Interviewer: A cysteine sits among the helices, strand and loops of this site on nucleoside 2-deoxyribosyltransferase from Bacillales.

The target is: MQIYLSGGMYGTWQDKLPKIEGVTYFDPRSVEQTASYRFVLEDIEQVKKSDLVFCYMEKDNPSGFGATWECATAFENNIPIITVWEKSYIDPFFACCSLFLFNDFEKGLSKLKKFAPVLLKNT

The starting minibinder is: DDEINPFSLADQGSEVSLRFGEMLFRIAKKNLKMLKILSPISLEIVRVFIEYARKNGLPGDYSLN

Backbone model:
């Protein structure tokens, strides 16, 4: 199964994702950021191909537009989303589409470790 | 148990809560083991959506067995 990693592109939080048998992570940092903006369509296509989105909205993330589009796409395609929201208030555009919502990254990872095997067993 | 639930009991049955319940229902329909891992509040939101869909005669199968 594929898990799409939605969130900030400047850090290394993606490297903290656990290795789970049968799980492949799609990390949008791997897509070339060309002036043609082709990476936008590639990212959205990868969301649609995913079985789960893990979204991390860091406290100091200056943007959220890419993650908002990715999470909206997942929601409209009935793809479950685990969201970790570190900011002081819950943005309704993330709250209303997230299957699981946390304010702590380690709690989000803990849920991912419990949830991913459930999806694998059903395939 | 450390999950944040954005929908209080007072907001259940609202249009936004019903749309969220539809999403939860569609996910659970594909994978019934989802019902074992949803919070009690999320399970209630799914039940409210199913009741709404049946009362309003929406097309489709709204059983989860």

How do they meet?

Designer: The binder's opening loop follows the target's strand, its first helix covers that cysteine, Cys96, and its second meets Phe115. Residues we mention above 65 are the target's, the rest the binder's. All structures and outcomes are computed, not measured, and may be mistaken.

Interviewer: Do Asp2Met and Arg19Lys reduce affinity?

Designer: No, predicted affinity seems steady, so the start remains the current lead. Salt bridges to the target's Lys107 and Glu76 disappear, but Lys19 hydrogen-bonds to Asn78 and the Phe75 backbone, perhaps compensating.

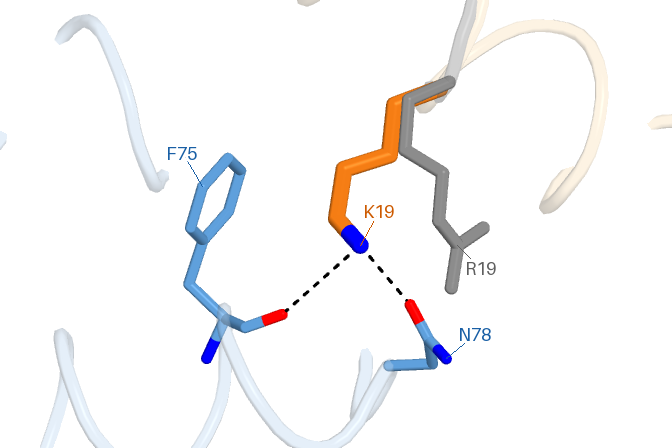
Arg19Lys, with the old side chain gray, the new one orange, and target Phe75 and Asn78 blue. The close-ups each come from a single predicted structure, whose polar contacts are dashed; only those that persist from model to model count as bonds in the text.

Interviewer: Does a variant with Ile4Trp, Asn31Thr and Leu32Thr gain or lose affinity?

Designer: Neither; modelled affinity is about conserved, and the lead stands. Trp4 keeps the loop's backbone hydrogen bond to target Leu101. Thr31 trades a bond with Asn122 for contact with Val118 and Leu119, while position 32 stays off the interface.

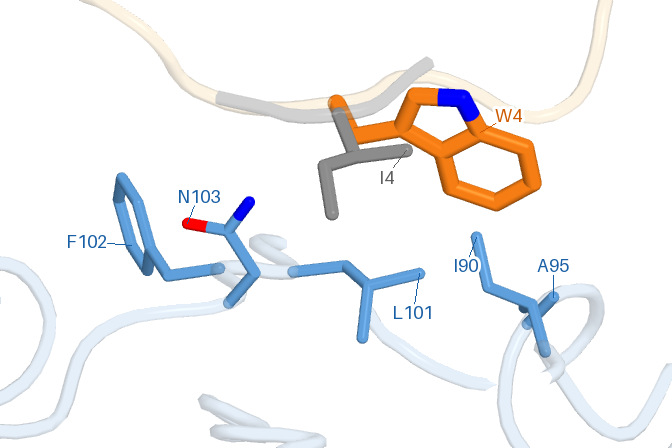
Ile4Trp beside target Ile90, Ala95 and Leu101.

Interviewer: Would Ile27Leu with Ile37Val be a gain or a loss?

Designer: A predicted gain, and both carry forward. In the first helix, Leu27 keeps target Asn78 and Pro80 and reaches Leu99, which binder Leu24 releases. In the second, the smaller Val37 still meets Phe100 and Phe115. Either may fit this largely nonpolar surface better.

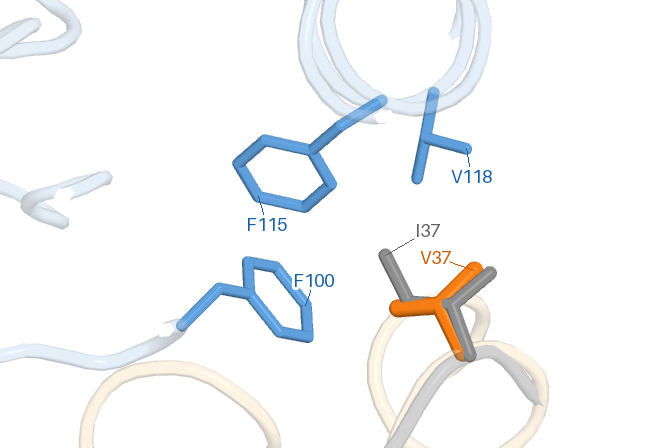
Ile37Val with target Phe100, Phe115 and Val118.

Interviewer: True or false: Glu3Asp, Lys30Arg and Asn31Asp weaken binding.

Designer: True, it is predicted to weaken. In the current lead, Glu3 lies against target Phe100 and Phe102, Lys30 grazes Asn122, and Asn31 bonds to the Val118 backbone. Aspartate lacks asparagine's hydrogen-bond donor, which might matter, but the variant's placement is uncertain.

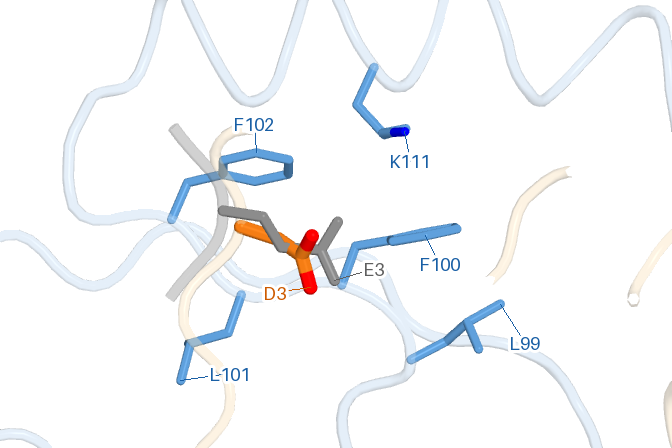
Glu3Asp near target Phe100, Phe102 and Lys111.

Interviewer: Do Asp2Leu and Leu38Val reduce affinity?

Designer: Yes, computed affinity falls sharply. Leucine cannot keep Asp2's salt bridge to target Lys107, though the earlier variant with methionine tolerates that loss. Loop residue Leu38 only brushes Leu99, and without a reliable structure the drop is unexplained.

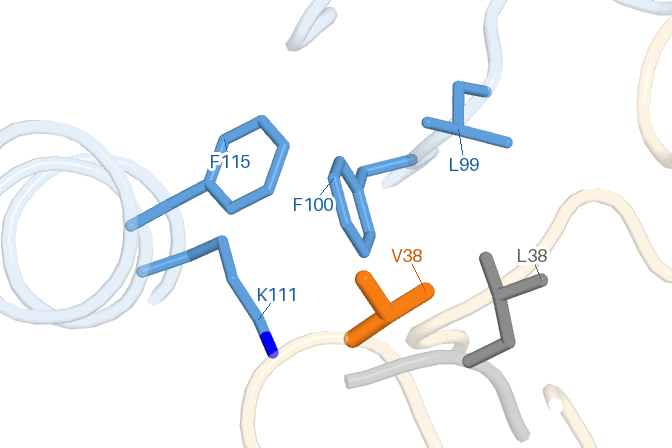
Leu38Val near target Leu99 and Phe100.

Interviewer: Explain whether Pro6Phe with Leu27Phe gains or loses affinity.

Designer: It loses predicted affinity. Pro6 rests on target Ala95, and Leu27 on Asn78, Pro80 and Leu99. Aromatic rings may be too bulky there, though their positions are unclear.

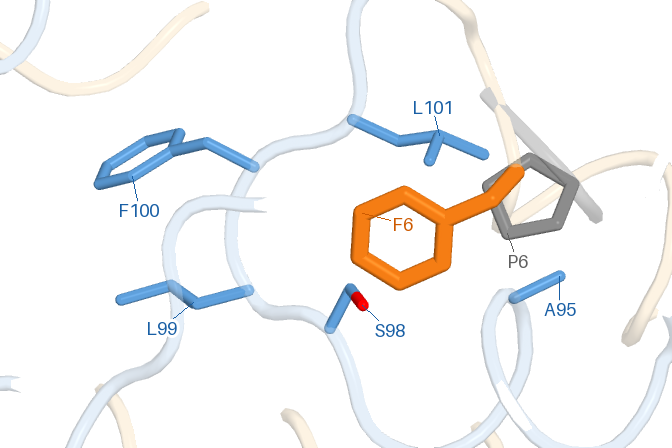
Pro6Phe near target Ala95, Ser98 and Leu101.

Interviewer: Would Phe20Ser with Asn31Asp be a gain or a loss?

Designer: A predicted loss. Serine removes the first-helix ring covering target Cys96 and Ser98, and aspartate again replaces the amide bonded to Val118. No dependable arrangement emerges, and either could be responsible.

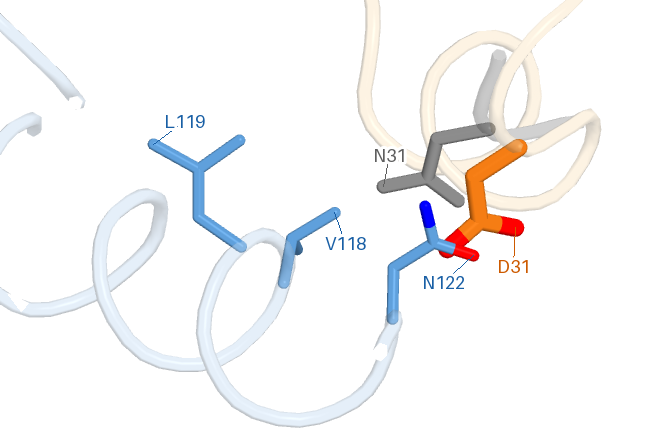
Asn31Asp overlaid on the earlier pose, with target Val118, Leu119 and Asn122.

Interviewer: True or false: Arg19Asn with Lys33Ile makes a weaker binder.

Designer: True, far weaker by prediction. Asparagine cannot reproduce Arg19's salt bridge to target Glu76, while Lys33, in the second helix, only skims Val118 and Lys121. The new contacts are too uncertain to settle the cause.

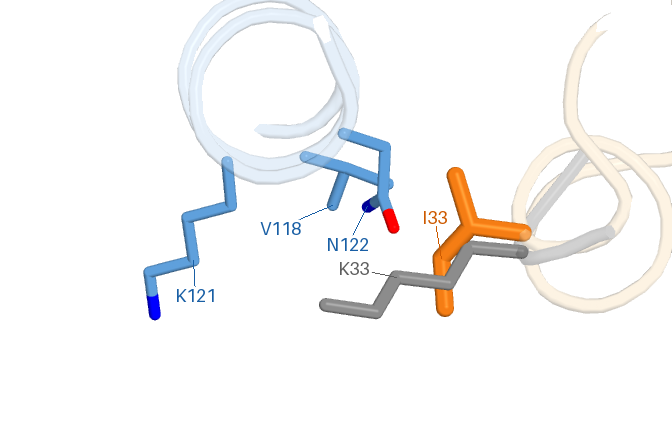
Lys33Ile near target Val118, Lys121 and Asn122.

Interviewer: Do Val16Ala and Phe20Lys reduce affinity?

Designer: No, predicted affinity rises greatly, making this the current lead. Ala16 eases away from target Cys96. Lys20 still touches that cysteine and adds hydrogen bonds to the Ala95 and Ser98 backbones. Its amino group plausibly satisfies carbonyls that phenylalanine cannot, although this round isolates neither substitution.

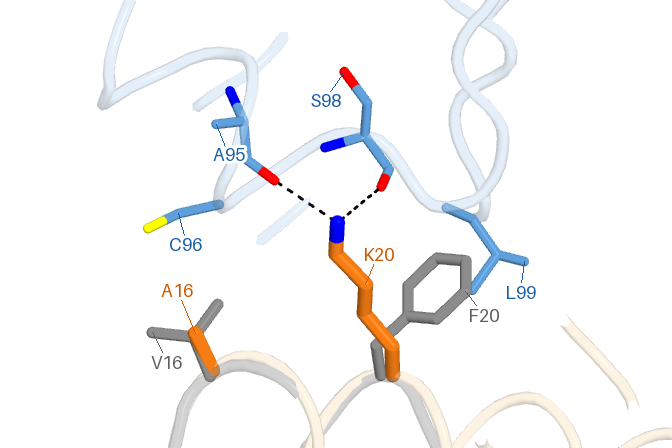
Phe20Lys and Val16Ala with target Ala95, Cys96, Ser98 and Leu99.

Interviewer: Does combining Glu3Trp, Phe7Leu and Ala16Phe gain or lose affinity?

Designer: It loses modelled affinity. Trp3 makes a backbone bond with target Leu101, Phe16 covers Phe75 and Cys96, and position 7 still just grazes Ala95. However, Glu3's salt bridge to Lys111 goes, Asp2 shifts there from Lys107, and Pro6 leaves Ala95. Disturbing the loop may outweigh the added packing.

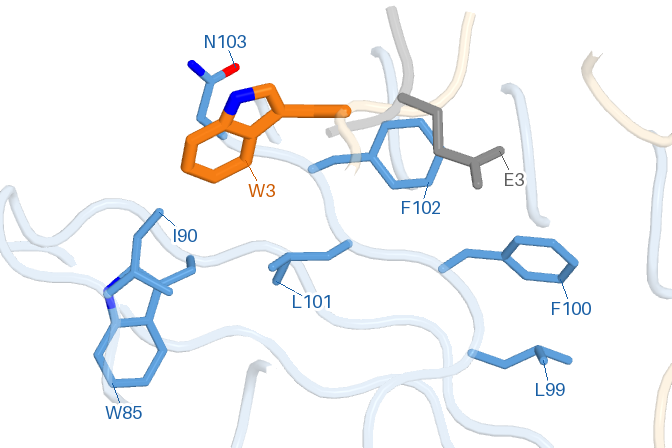
Glu3Trp along target Phe100, Leu101 and Phe102.

Interviewer: Would Lys33Glu with Ile50Val be a gain or a loss?

Designer: A large predicted loss. Glu33 removes a like-charge pairing with target Lys121, and position 50, in the third helix, has no lasting target contact. Elsewhere, Glu3 loses Lys111, Leu27 loses Phe115, and Asn31 loses its bond to Asn122, so the harm may be indirect.

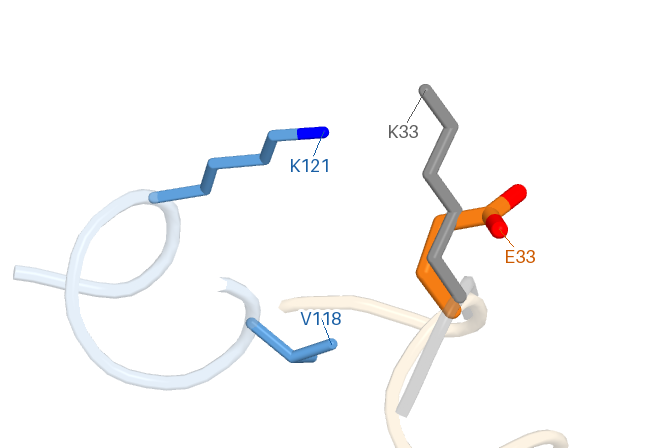
Lys33Glu beside target Val118 and Lys121.

Interviewer: True or false: Lys33Glu with Leu43Lys weakens binding.

Designer: True, it is expected to be much weaker. Leu43 lies off the interface in the third helix, so a charge there might unsettle the binder's fold. With no trustworthy model of the complex, that is conjecture.

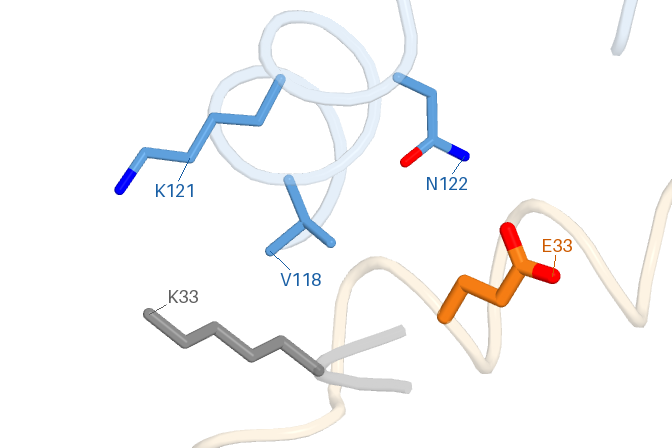
Lys33Glu overlaid on the earlier pose, with target Val118, Lys121 and Asn122.

Interviewer: Do Pro6Glu and Ser17Ala reduce affinity?

Designer: Yes, predicted affinity decreases. Pro6 nestles against target Ala95 and Leu101, whereas glutamate only brushes Ala95 and Ser98. Position 17 stays out of contact. A compact, nonpolar ring probably suits this patch better than a charge.

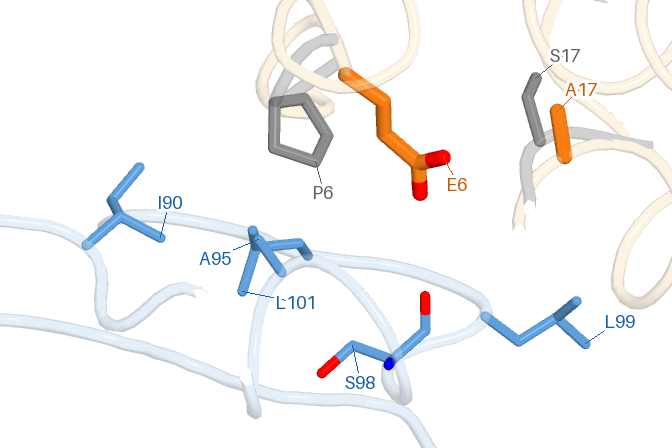
Pro6Glu and Ser17Ala with target Ala95, Ser98 and Leu101.

Interviewer: Explain whether Ile4Phe, Met34Ile and Leu58Lys together gain or lose affinity.

Designer: They lose computed affinity. Phe4 keeps the strand contacts and adds target Ile90, and loop position 58 makes none. Ile34 retains Val118, but both it and Leu27 lose Phe115, so uncovering that ring may be the cost.

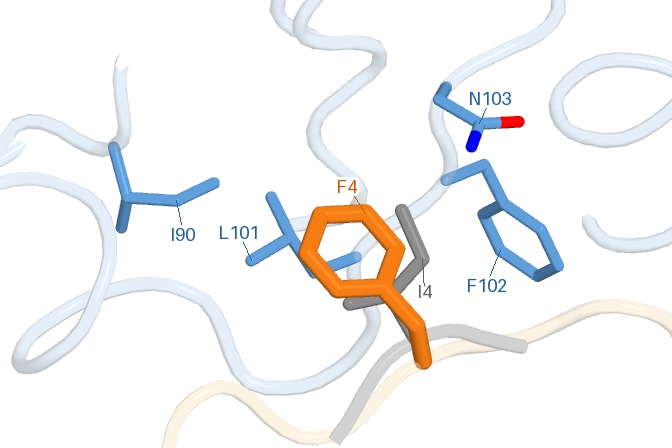
Ile4Phe with target Ile90, Leu101, Phe102 and Asn103.

Interviewer: Would Leu9Pro, Lys33Glu and Ile45Arg be a gain or a loss?

Designer: A predicted gain, and all three join the current lead. Loop position 9 stays clear of the target, Arg45 in the third helix just reaches Leu99, and Glu33 removes the like charge near Lys121. Since Lys33Glu also appears in two large losses, charge relief alone cannot explain this.

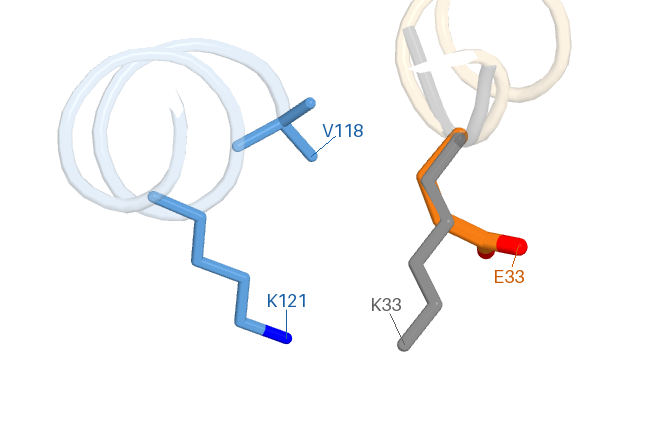
Lys33Glu with target Val118 and Lys121.

Interviewer: True or false: Lys20Gln with Ser39Glu weakens binding.

Designer: True, it is modelled as weaker. Gln20 keeps the backbone bonds and adds one to target Cys96, but lacks lysine's charge, which may matter. Loop position 39 still skims Lys111, whose salt bridge moves from binder Asp1 to Glu3, so either substitution could contribute.

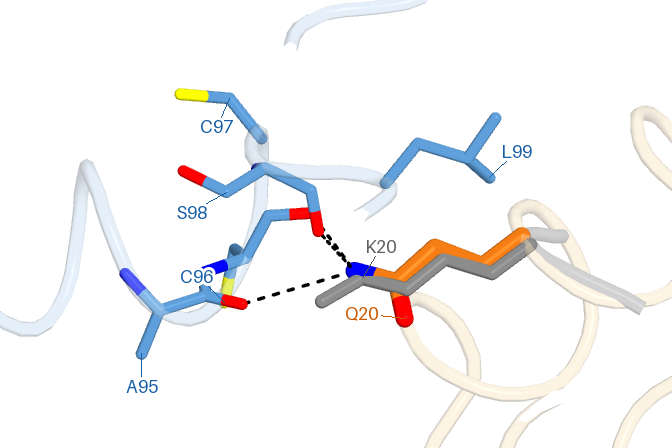
Lys20Gln with target Ala95, Cys96, Ser98 and Leu99.

Interviewer: Do Leu27Met and Val37Ile reduce affinity?

Designer: No, predicted affinity seems steady, and the lead is unchanged. Met27 keeps target Phe115 and adds Pro80 and Leu119, while Ile37 repeats valine's contacts. Similar nonpolar side chains appear tolerated together.

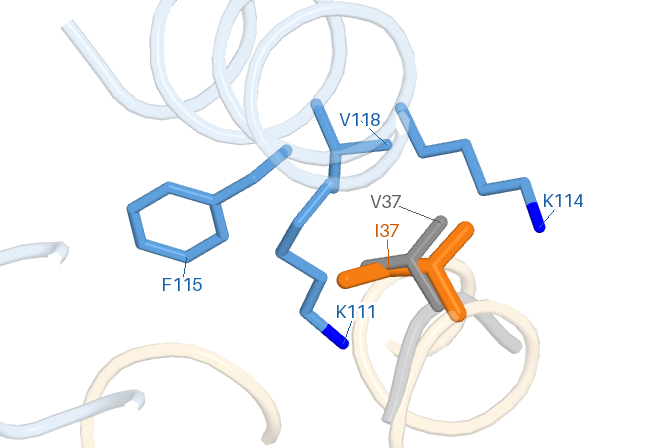
Val37Ile with target Lys111, Lys114, Phe115 and Val118.

Interviewer: Which design is best overall?

Designer: The one carrying Leu9Pro, Val16Ala, Phe20Lys, Ile27Leu, Lys33Glu, Ile37Val and Ile45Arg, predicted to bind far better than the start.

Its sequence is: DDEINPFSPADQGSEASLRKGEMLFRLAKKNLEMLKVLSPISLERVRVFIEYARKNGLPGDYSLN

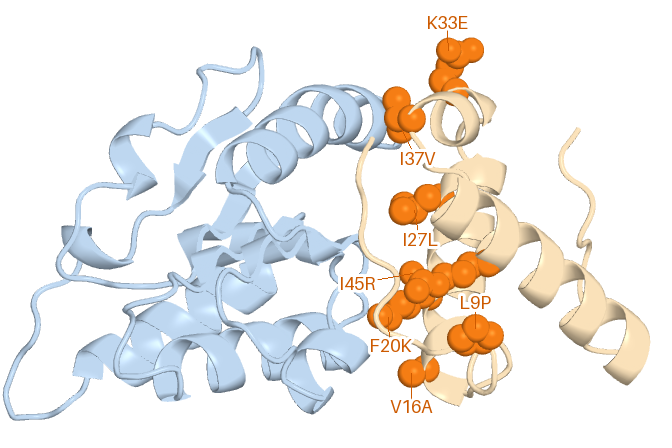
The final complex, with the target pale blue, the binder pale orange, and changed side chains as orange spheres.

Interviewer: What does this target want from a binder?

Designer: The predictions favor an acidic opening loop beside the target's Lys107 and Lys111, a hydrophobic residue at 4 whose backbone pairs with Leu101, and proline at 6. In the first helix, they favor a long basic side chain at 19 near Phe75, and a small residue at 16 together with lysine at 20, bonding to the Ala95 and Ser98 backbones. Medium-sized nonpolar residues at 23, 24, 27, 34 and 37 cover Pro80, Leu99, Phe100, Phe115 and Val118, while Asn31 bonds to Asn122.

They disfavor variants with aromatic bulk at 6 and 27, glutamate at 6, serine or glutamine at 20, aspartate at 31, or less coverage of the target's Phe115. Each warning is tentative, because every substitution comes with others.